A nanobody against a PqqD family protein

The starting design is a nanobody of 114 residues, modelled with all three CDR loops against a PqqD family protein from an Actinomycetes bacterium. Nothing here is measured at the bench: the structures and the effects of edits all come from computational prediction.

The target sequence is MAPATRFRSNSPPVIQETIDGETIMVNLDTGSYYWLDPLASYISGAVQAGASIEELVADMTERFPDDPTSVEREVKGLTARLVEEQLVLPSDDGVQADASRPEPPELARFEPPVFKCYTDMQELLLLDPVHEVGPQGWPEPR

The starting nanobody is QVQLVESGGGLVQVGGSLRLSCVVSGSIFSIFTVGWYRQAPGKRREMVADITSRGTTNYAGSVKGRFTISRDNAKKTSYLQMNNVKPEDTGVYYCRLSRLIEYWGQGTQVTVSS

Modelled complex:
């Protein structure tokens, strides 16, 4: 019983948006939301596009060769958090990824990816998880 | 729970300056884009300026060069510095947090008089 090495997005329960290389994800089933810095966004996006953990570690070690043990630890650690929070799901062998591979961020040196979880909006997200703004930018009345 | 409170509005002379503040409760301030919008009587609410979590700013053409948006994540506060104000800047100014979901403040009135 080997652990999964490939994953896919948990859609539709999880929604996400990336702006300026930073990602917010919302798990509509739990009401938790998450912020990912640019490196975490890249790793998350590559995992959702079907990259294996081994492929990601190899790519990241090539980019940041000074401390491959830290790279491996951080990639595996972030992926474990994404699974734990139900933001990604294990992918069956042979299942095709349905997302485009993201562009890696331009970083001078490796820093641990940042992944933060927030629960102080659970009541709102569980009752009314998404609001849309009209074409003119008018707020929706409450 | 997330609440946005605008302040700093009031009466200002044409060519004068005001500084608006938006204080946000809750932990989410630092990860959202903060925007300022305004609504004049009888007009639609329009974007004035926004600033992303990383500090990238955008301005409406009508205020570019006169207004400056900033944020202080430690204080969970956004500022809108309004310089060289004009009569068309009169309106209710609203603070907005946005990304996937959005929140609005109650608004603060700015009145520009000659």
């Amino acid at each position: 019983m080997a652990p999964a090495t490939r994953f896919r997005s948990n859609s539709p329960p999880v929604i996400q948006e990336t702006i300026d290389g930073e990602t917010i994800m919302v798990n509509l089933d739990t009401g938790s939301y998450y912020w990912l810095d640019p490196l975490a966004s890249y790793i998350s996006g590559a995992v959702q596009a079907g990259a294996s953990i081994e492929e990601l570690v190899a790519d990241m070690t090539e980019r940041f060769p000074d401390d491959p043990t830290s790279v491996e630890r951080e990639v595996k650690g972030l992926t474990a958090r994404l699974v734990e929070e139900q933001l990604v799901l294990p992918s069956d062998d042979g299942v095709q990824a349905d997302a485009s591979r993201p562009e890696p961020p331009e970083l001078a040196r490796f820093e641990p990816p940042v992944f933060k979880c927030y629960t102080d909006m659970q009541e709102l997200l569980l009752l009314d998880p998404v609001h849309e703004v009209g074409p003119q930018g008018w707020p929706e009345p409450r | 729970q997330v609440q946005l409170v605008e302040s700093g509005g009031g009466l200002v002379q044409v060519g004068g300056s005001l500084r608006l503040s938006c204080v946000v409760s809750g932990s989410i301030f630092s990860i959202f884009t903060v925007g300022w919008y305004r609504q004049a009587p009888g007009k639609r609410r329009e974007m004035v300026a926004d600033i992303t979590s990383r500090g990238t700013t955008n301005y409406a053409g009508s205020v570019k060069g006169r207004f400056t948006i900033s944020r202080d994540n430690a204080k969970k506060t956004s500022y809108l510095q309004m310089n060289n104000v004009k009569p068309e800047d009169t309106g209710v100014y609203y603070c907005r947090l946005s990304r996937l979901i959005e929140y609005w403040g109650q608004g603060t009135q700015v009145t520009v008089s000659s």

Numbering runs sequentially along each chain, without an antibody scheme. In CDR1, Ile28, Ile31 and Phe32 cover a hydrophobic patch formed by the target's Ile24, Tyr33, Trp35, Tyr118 and Met121. CDR2 makes polar contacts with the target's Asp20 and Glu22. In CDR3, Leu100 lies across the target's strands, while Ile101 and Tyr103 meet its Met121. Each mutant is compared with the parent, the best design so far.

The edit p.Ile31Tyr is predicted to weaken binding to the target. In the parent, this CDR1 isoleucine nestles among the target's Ile24, Tyr33, Trp35 and Tyr118. The mutant cannot be placed with confidence, so its contacts are unknown, but a long phenolic side chain may be too bulky for the space.

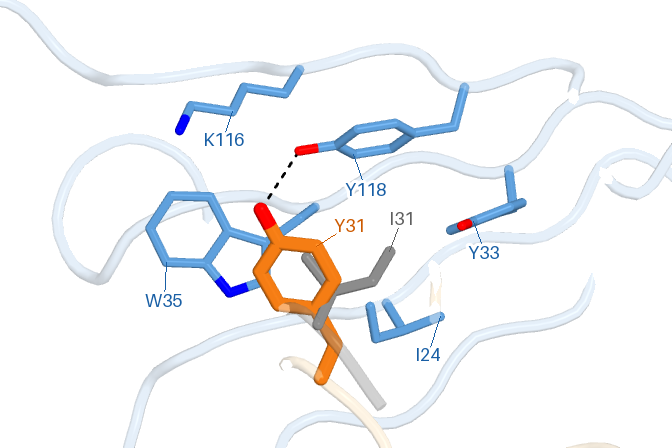
Here p.Ile31Tyr is shown near the target's Ile24, Tyr33, Trp35 and Tyr118, with the old side chain gray, the new one orange and target residues blue. Each close-up shows one of several predicted models, with close polar atoms joined by dashes; some don't hold up in repeat predictions, and the text doesn't count them.

Here we examine p.Ile28Leu with p.Ile31Met, and predicted binding is diminished. The parent's Ile28 rests against the target's Tyr33 and Met121, beside the patch that Ile31 covers. Both replacements stay hydrophobic, yet no reliable pose emerges. Shape may matter as well as greasiness, though we cannot say which edit is responsible.

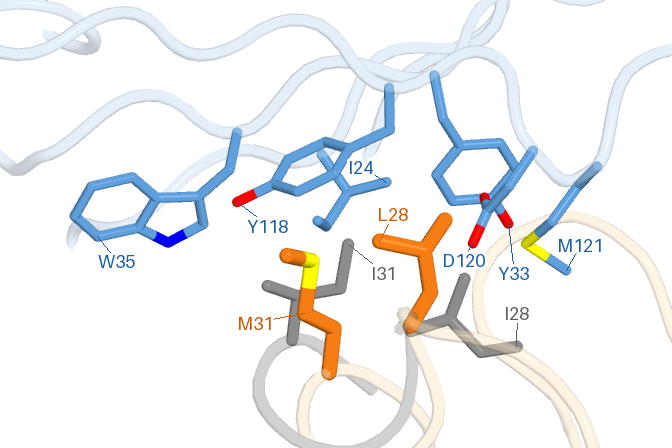
The edits p.Ile28Leu and p.Ile31Met are shown with the target's Tyr33, Trp35, Tyr118 and Met121.

For p.Ser27Asp with p.Leu100Ile, the prediction is reduced affinity. The parent's Ser27 hydrogen-bonds to the target's Asp120, and Leu100 spans the target's Ile15, Gln16, Glu17, Ile24 and Val26. The mutant's placement is uncertain. Repulsion between two aspartates is a plausible cause, but this pair does not isolate it.

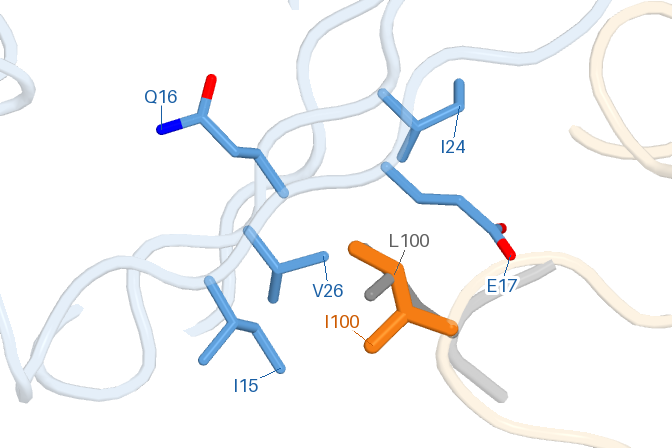
The edit p.Leu100Ile is shown with the target's Ile15, Gln16, Glu17, Ile24 and Val26.

The edit p.Phe32Ile strengthens modelled binding. Old and new side chains both touch the target's Ile24, but the nanobody shifts. Its Ile28 gains a backbone hydrogen bond to the target's Tyr33, Thr52 reaches the target's Ile19, and Val2 reaches Asp120. In exchange, Ser27 gives up a hydrogen bond to the target's Asp120, and Arg99 leaves the target's Ile19 and the backbone of Glu17. The smaller side chain probably lets CDR1 settle more comfortably. This mutant becomes the parent.

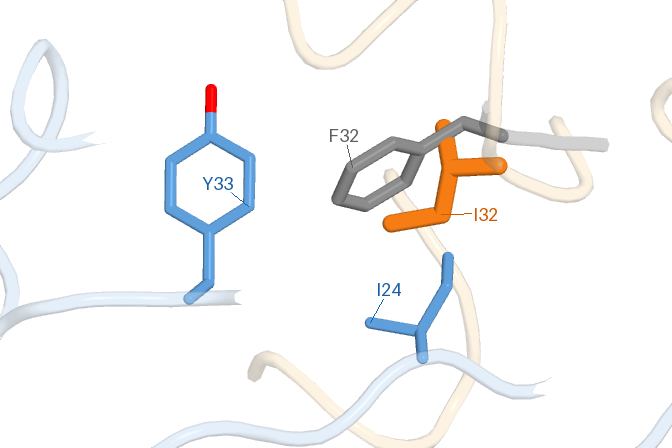
The edit p.Phe32Ile is shown with the target's Ile24 and Tyr33.

Now take p.Ile31Met on its own. Binding is expected to be diminished by it. Methionine keeps the contacts with the target's Tyr33, Trp35 and Tyr118 and also reaches Ile24, while the binder's Leu100 loses Ile24 and Thr52 sits less closely against the target's Asp20. A flexible chain may fit less well than compact, branched isoleucine, even when it reaches farther.

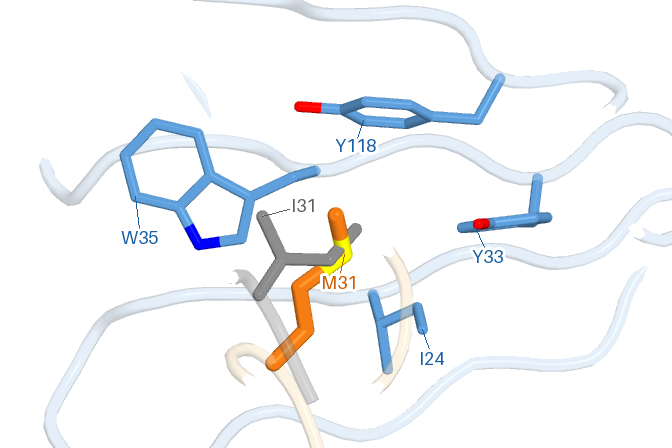
The edit p.Ile31Met is shown with the target's Ile24, Tyr33, Trp35 and Tyr118.

The pair p.Arg54His and p.Arg99His comes out about neutral for predicted affinity. In the parent, Arg54 forms a salt bridge with the target's Glu22, and Arg99 forms one with the target's Glu17. His54 substitutes a hydrogen bond to Glu22, while His99 only grazes Glu17. These bridges may contribute little, as often happens when water competes for the charges. The parent stays.

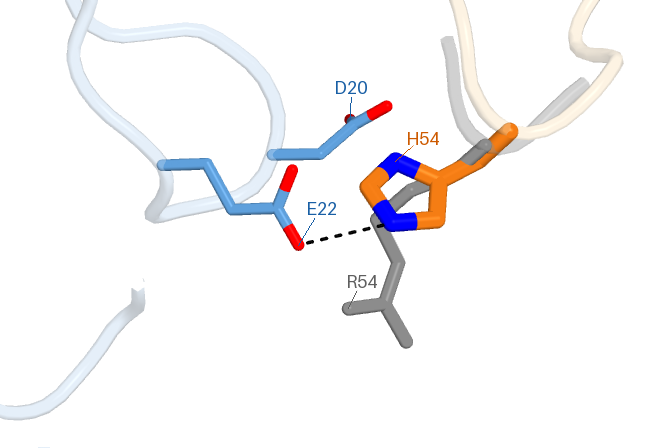
The edit p.Arg54His is shown with the target's Asp20 and Glu22.

Together, p.Leu100Ile and p.Ile101Phe leave computed binding essentially unchanged. Position 100 loses the target's Ile24. Phe101 picks it up, keeps the target's Val26 and Met121, and extends to Tyr33 and Leu125. Meanwhile the binder's Arg99 loses its salt bridge. Gains and losses may cancel, and neither edit is kept.

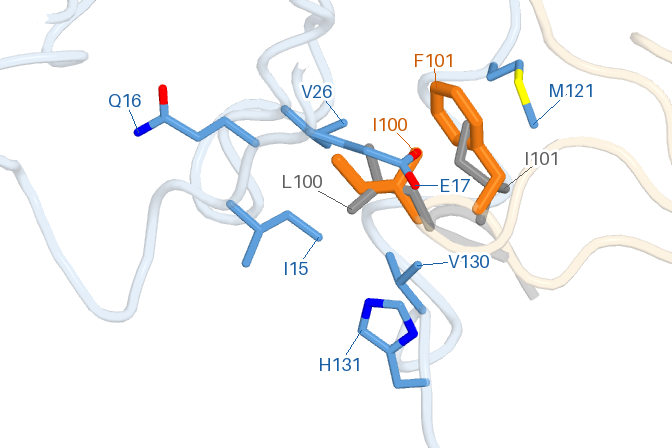
The edits p.Leu100Ile and p.Ile101Phe are shown with the target's Ile15, Glu17, Val26 and Met121.

Here we look at p.Ile31Met with p.Leu100Ile, and modelled binding is diminished. Met31 meets the same aromatic target residues as isoleucine did, and Ile100 loses the target's Ile24. Since the methionine was unfavorable alone, it is the likelier cause.

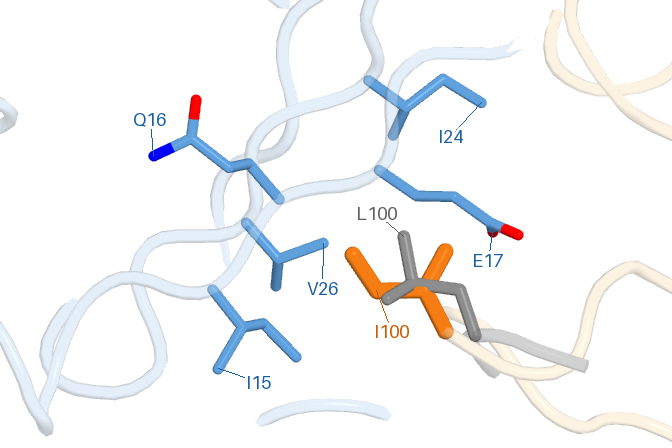
The edit p.Leu100Ile is shown against the target's Ile15, Gln16, Glu17, Ile24 and Val26.

For p.Leu100Ile alone, the predicted effect on affinity is roughly neutral. Isoleucine holds on to the target's Gln16, Glu17 and Ile24 but lets go of Ile15 and Val26. This strand surface seems to accept either isomer, which supports blaming methionine in the previous mutant. The parent keeps its leucine.

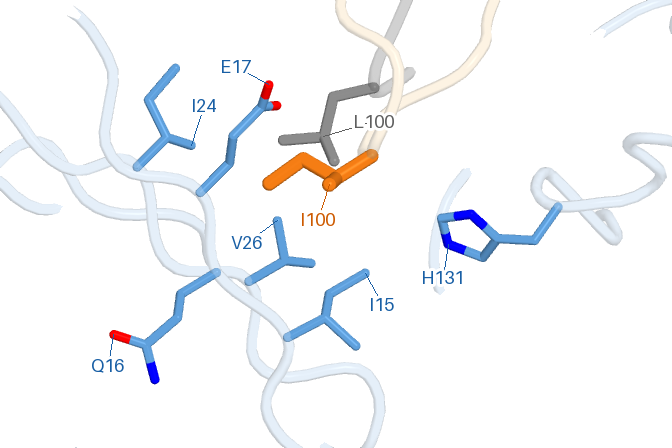
The single edit p.Leu100Ile is shown with the target's Ile15, Gln16, Glu17, Ile24 and Val26.

The edits p.Ile28Lys and p.Ile32Gln are predicted to weaken binding. Lys28 abandons the target's Tyr33 and Met121, backbone hydrogen bond included, and lies against Tyr118. Gln32 makes no lasting contact where isoleucine touched the target's Ile24. The pose moves, drawing the binder's Val2 away from the target's Asp120 and Met121, though Arg99 regains backbone hydrogen bonds. Polar side chains appear ill suited to this hydrophobic patch, but their separate effects are unknown.

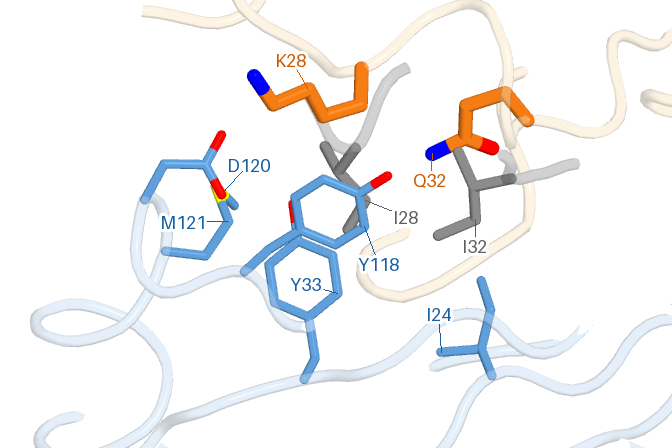
The edits p.Ile28Lys and p.Ile32Gln are shown with the target's Ile24, Tyr33, Tyr118 and Met121.

Consider p.Arg54His by itself. Predicted binding is largely unaffected. Histidine again trades the salt bridge with the target's Glu22 for a hydrogen bond, and it no longer leans on the target's Asp20. A polar partner seems sufficient here, without a full positive charge. With no gain, arginine stays.

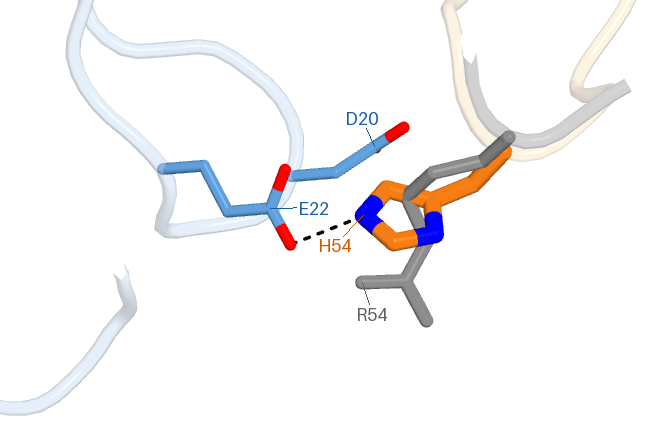
The single edit p.Arg54His is shown beside the target's Asp20 and Glu22.

The edit p.Ile32Trp is modelled as strongly affinity-reducing. Tryptophan still touches the target's Ile24, but the pose shifts and several changes that came with isoleucine are reversed. The binder's Val2 leaves the target's Asp120, and Thr52 loses the target's Ile19 as well as its hydrogen bond to Asp20. Isoleucine does better than phenylalanine and far better than tryptophan, suggesting that large rings here push the loops out of position.

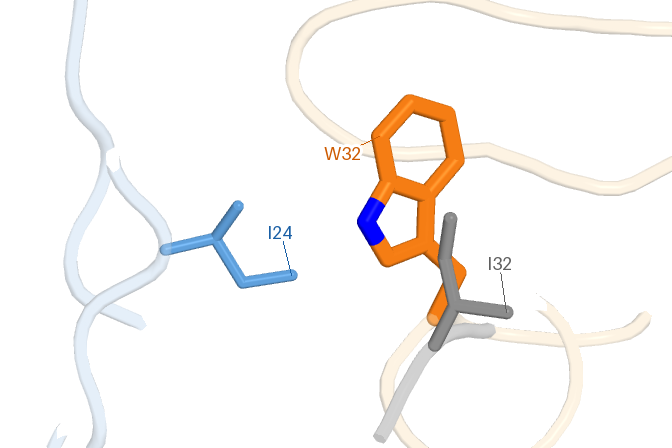
The edit p.Ile32Trp is shown with the target's Ile24.

Combining p.Ser27Leu with p.Ile101Pro greatly weakens predicted binding. The parent's Ser27 sits by the target's Tyr118 with a backbone hydrogen bond to Asp120, and Ile101 contacts the target's Val26 and Met121. No dependable complex is found for the mutant. Leucine could crowd the first site, proline could distort CDR3, or both could contribute.

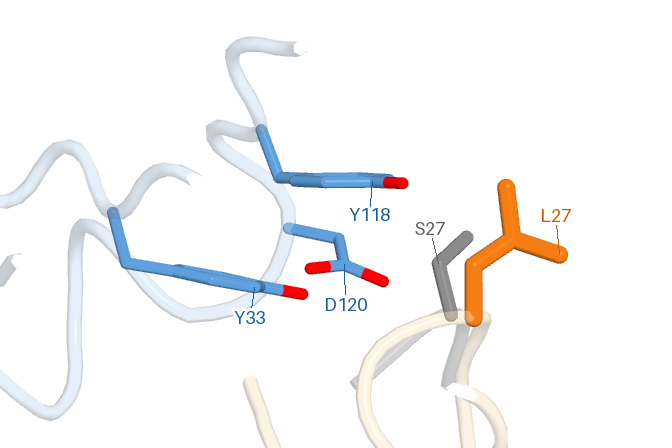
The edit p.Ser27Leu is laid onto the parent's pose, near the target's Tyr33, Tyr118 and Asp120.

Here the edits are p.Ile28Leu and p.Arg54Asp, and computed binding is sharply diminished. The mutant has no trustworthy pose. Aspartate would bring a negative charge to the target's Asp20 and Glu22, a much harsher change than histidine. Leucine might also disturb the fit against the target's Tyr33 and Met121, so the blame remains unassigned.

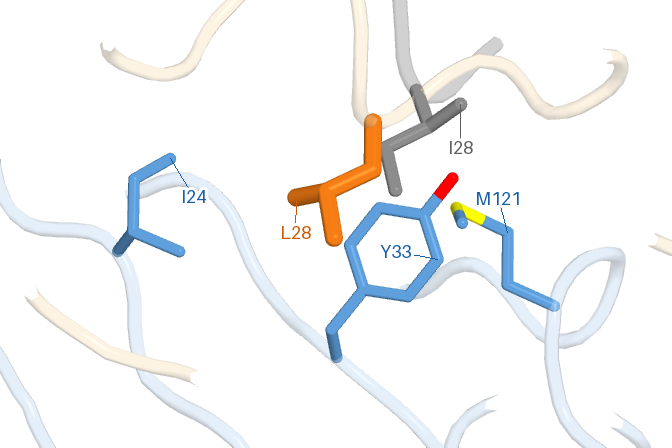
The edit p.Ile28Leu is shown with the target's Ile24, Tyr33 and Met121.

For p.Leu100Gly, the prediction is a large loss of affinity. Glycine removes the side chain that covers the target's strands from Ile15 through Glu17 and across Ile24 and Val26, and it makes the loop more flexible. The nanobody can no longer be positioned reliably. Since isoleucine is tolerated, the likely requirement is enough hydrophobic bulk to cover this surface.

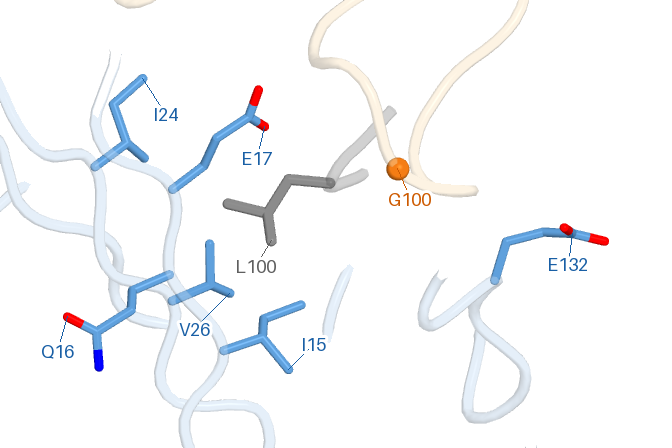
The edit p.Leu100Gly is laid onto the parent's pose, with the target's Ile15, Gln16, Glu17, Ile24 and Val26.

The edits p.Leu100Ile and p.Tyr103Leu are predicted to strengthen binding. Ile100 retains all of leucine's partners, and Leu103 meets the target's Met121 and Leu124 just as tyrosine did. Between them, the binder's Ile101 gains the target's Tyr33, while Val2 loses the target's Asp120. These modest changes do not fully explain the gain. Because p.Leu100Ile alone was neutral, the benefit may come from an aliphatic residue at 103 or from the combination. Both edits join p.Phe32Ile in the new parent.

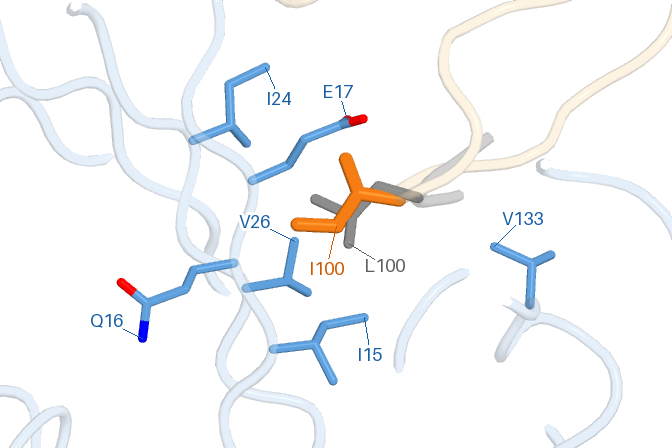
The edit p.Leu100Ile is shown among the target's Ile15, Gln16, Glu17, Ile24 and Val26.

Now we examine p.Ile100Phe with p.Glu102Asp. Expected binding is diminished. Phe100 keeps the target's Ile24 and Val26 but loses the stretch from Ile15 to Glu17. The binder's Ile101 comes away from the target's Val26 and Tyr33, and Ser53 loses its hydrogen bond to the target's Glu22. Position 102 has no stable contact before or after, so the ring is the more obvious suspect, though an effect of aspartate on the loop is possible.

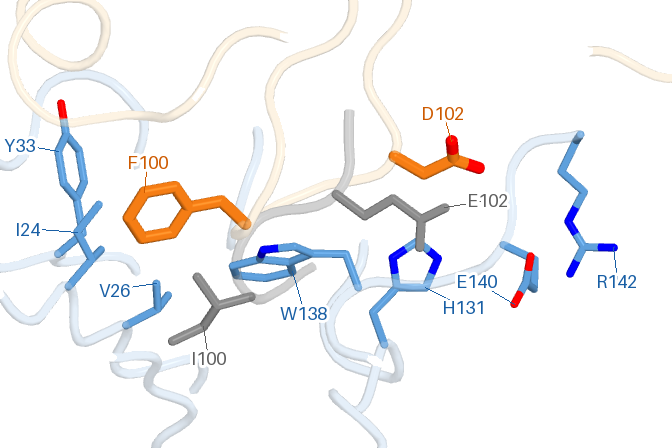
The edits p.Ile100Phe and p.Glu102Asp are shown with the target's Ile24, Val26, Tyr33 and His131.

The pair p.Ile31Pro and p.Glu102Tyr is computed to reduce affinity severely. Pro31 keeps only the target's Trp35, adding a backbone hydrogen bond there but losing Ile24, Tyr33 and Tyr118. Tyr102 finds the target's His131. As the pose shifts, the binder's Ser27 leaves the target's Tyr118, and Ile28 loses the target's Met121 and its hydrogen bond to Tyr33. The losses cluster in CDR1, which suggests that proline disrupts this loop, although neither edit is tested alone.

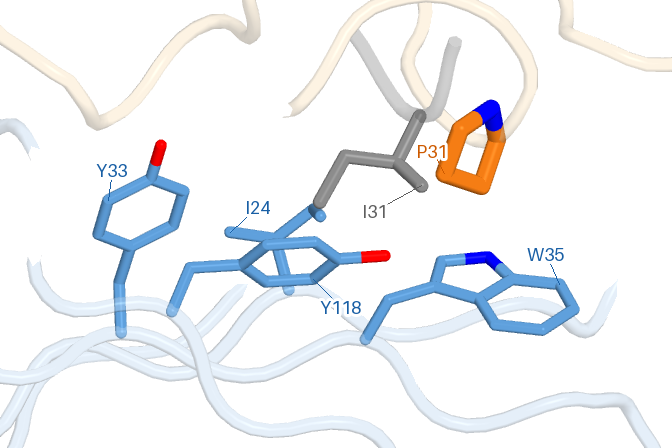
The edit p.Ile31Pro is shown with the target's Ile24, Tyr33, Trp35 and Tyr118.

The best design overall carries p.Phe32Ile, p.Leu100Ile and p.Tyr103Leu. It is predicted to bind far better than the start, with moderate confidence in the modelled interface.

Its sequence is QVQLVESGGGLVQVGGSLRLSCVVSGSIFSIITVGWYRQAPGKRREMVADITSRGTTNYAGSVKGRFTISRDNAKKTSYLQMNNVKPEDTGVYYCRLSRIIELWGQGTQVTVSS

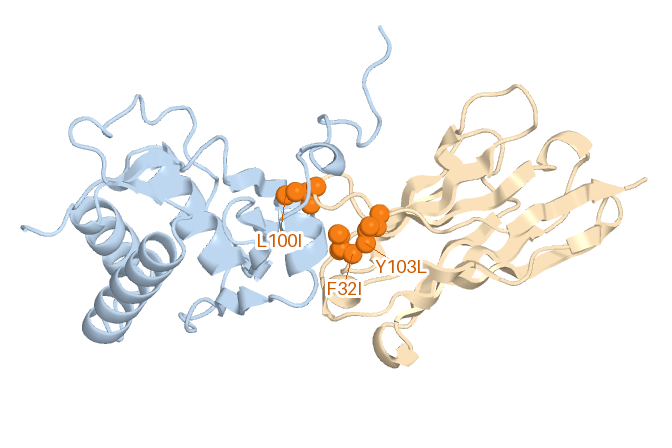
The whole final complex is shown with the target pale blue, the binder pale orange and the side chains that differ from the start as orange spheres.

So what does this target want? The predictions favor compact aliphatic side chains over its hydrophobic face. In CDR1, that means isoleucine at 31 against the target's Ile24, Tyr33, Trp35 and Tyr118, and isoleucine at 32 against Ile24. Ile28, beside the target's Tyr33 and Met121, and the small Ser27 are worth keeping, though each is changed only alongside other edits. In CDR3, the predictions favor leucine or isoleucine at 100 across the target's strands, a hydrophobic residue at 101, and leucine at 103, paired with Ile100, against the target's Met121 and Leu124.

The target's acidic Glu17, Asp20 and Glu22 are met by polar partners: the binder's Thr52, Ser53, Thr56, Ser98 and the arginines at 54 and 99, which can give way to histidine at little predicted cost. The predictions argue against tyrosine or methionine at 31, large rings at 32 and glycine at 100. Less certainly, since the evidence comes from paired edits, they also discourage prolines in the contacting loops, phenylalanine at 100, polar residues at 28 and 32, and aspartates facing the target's own acids.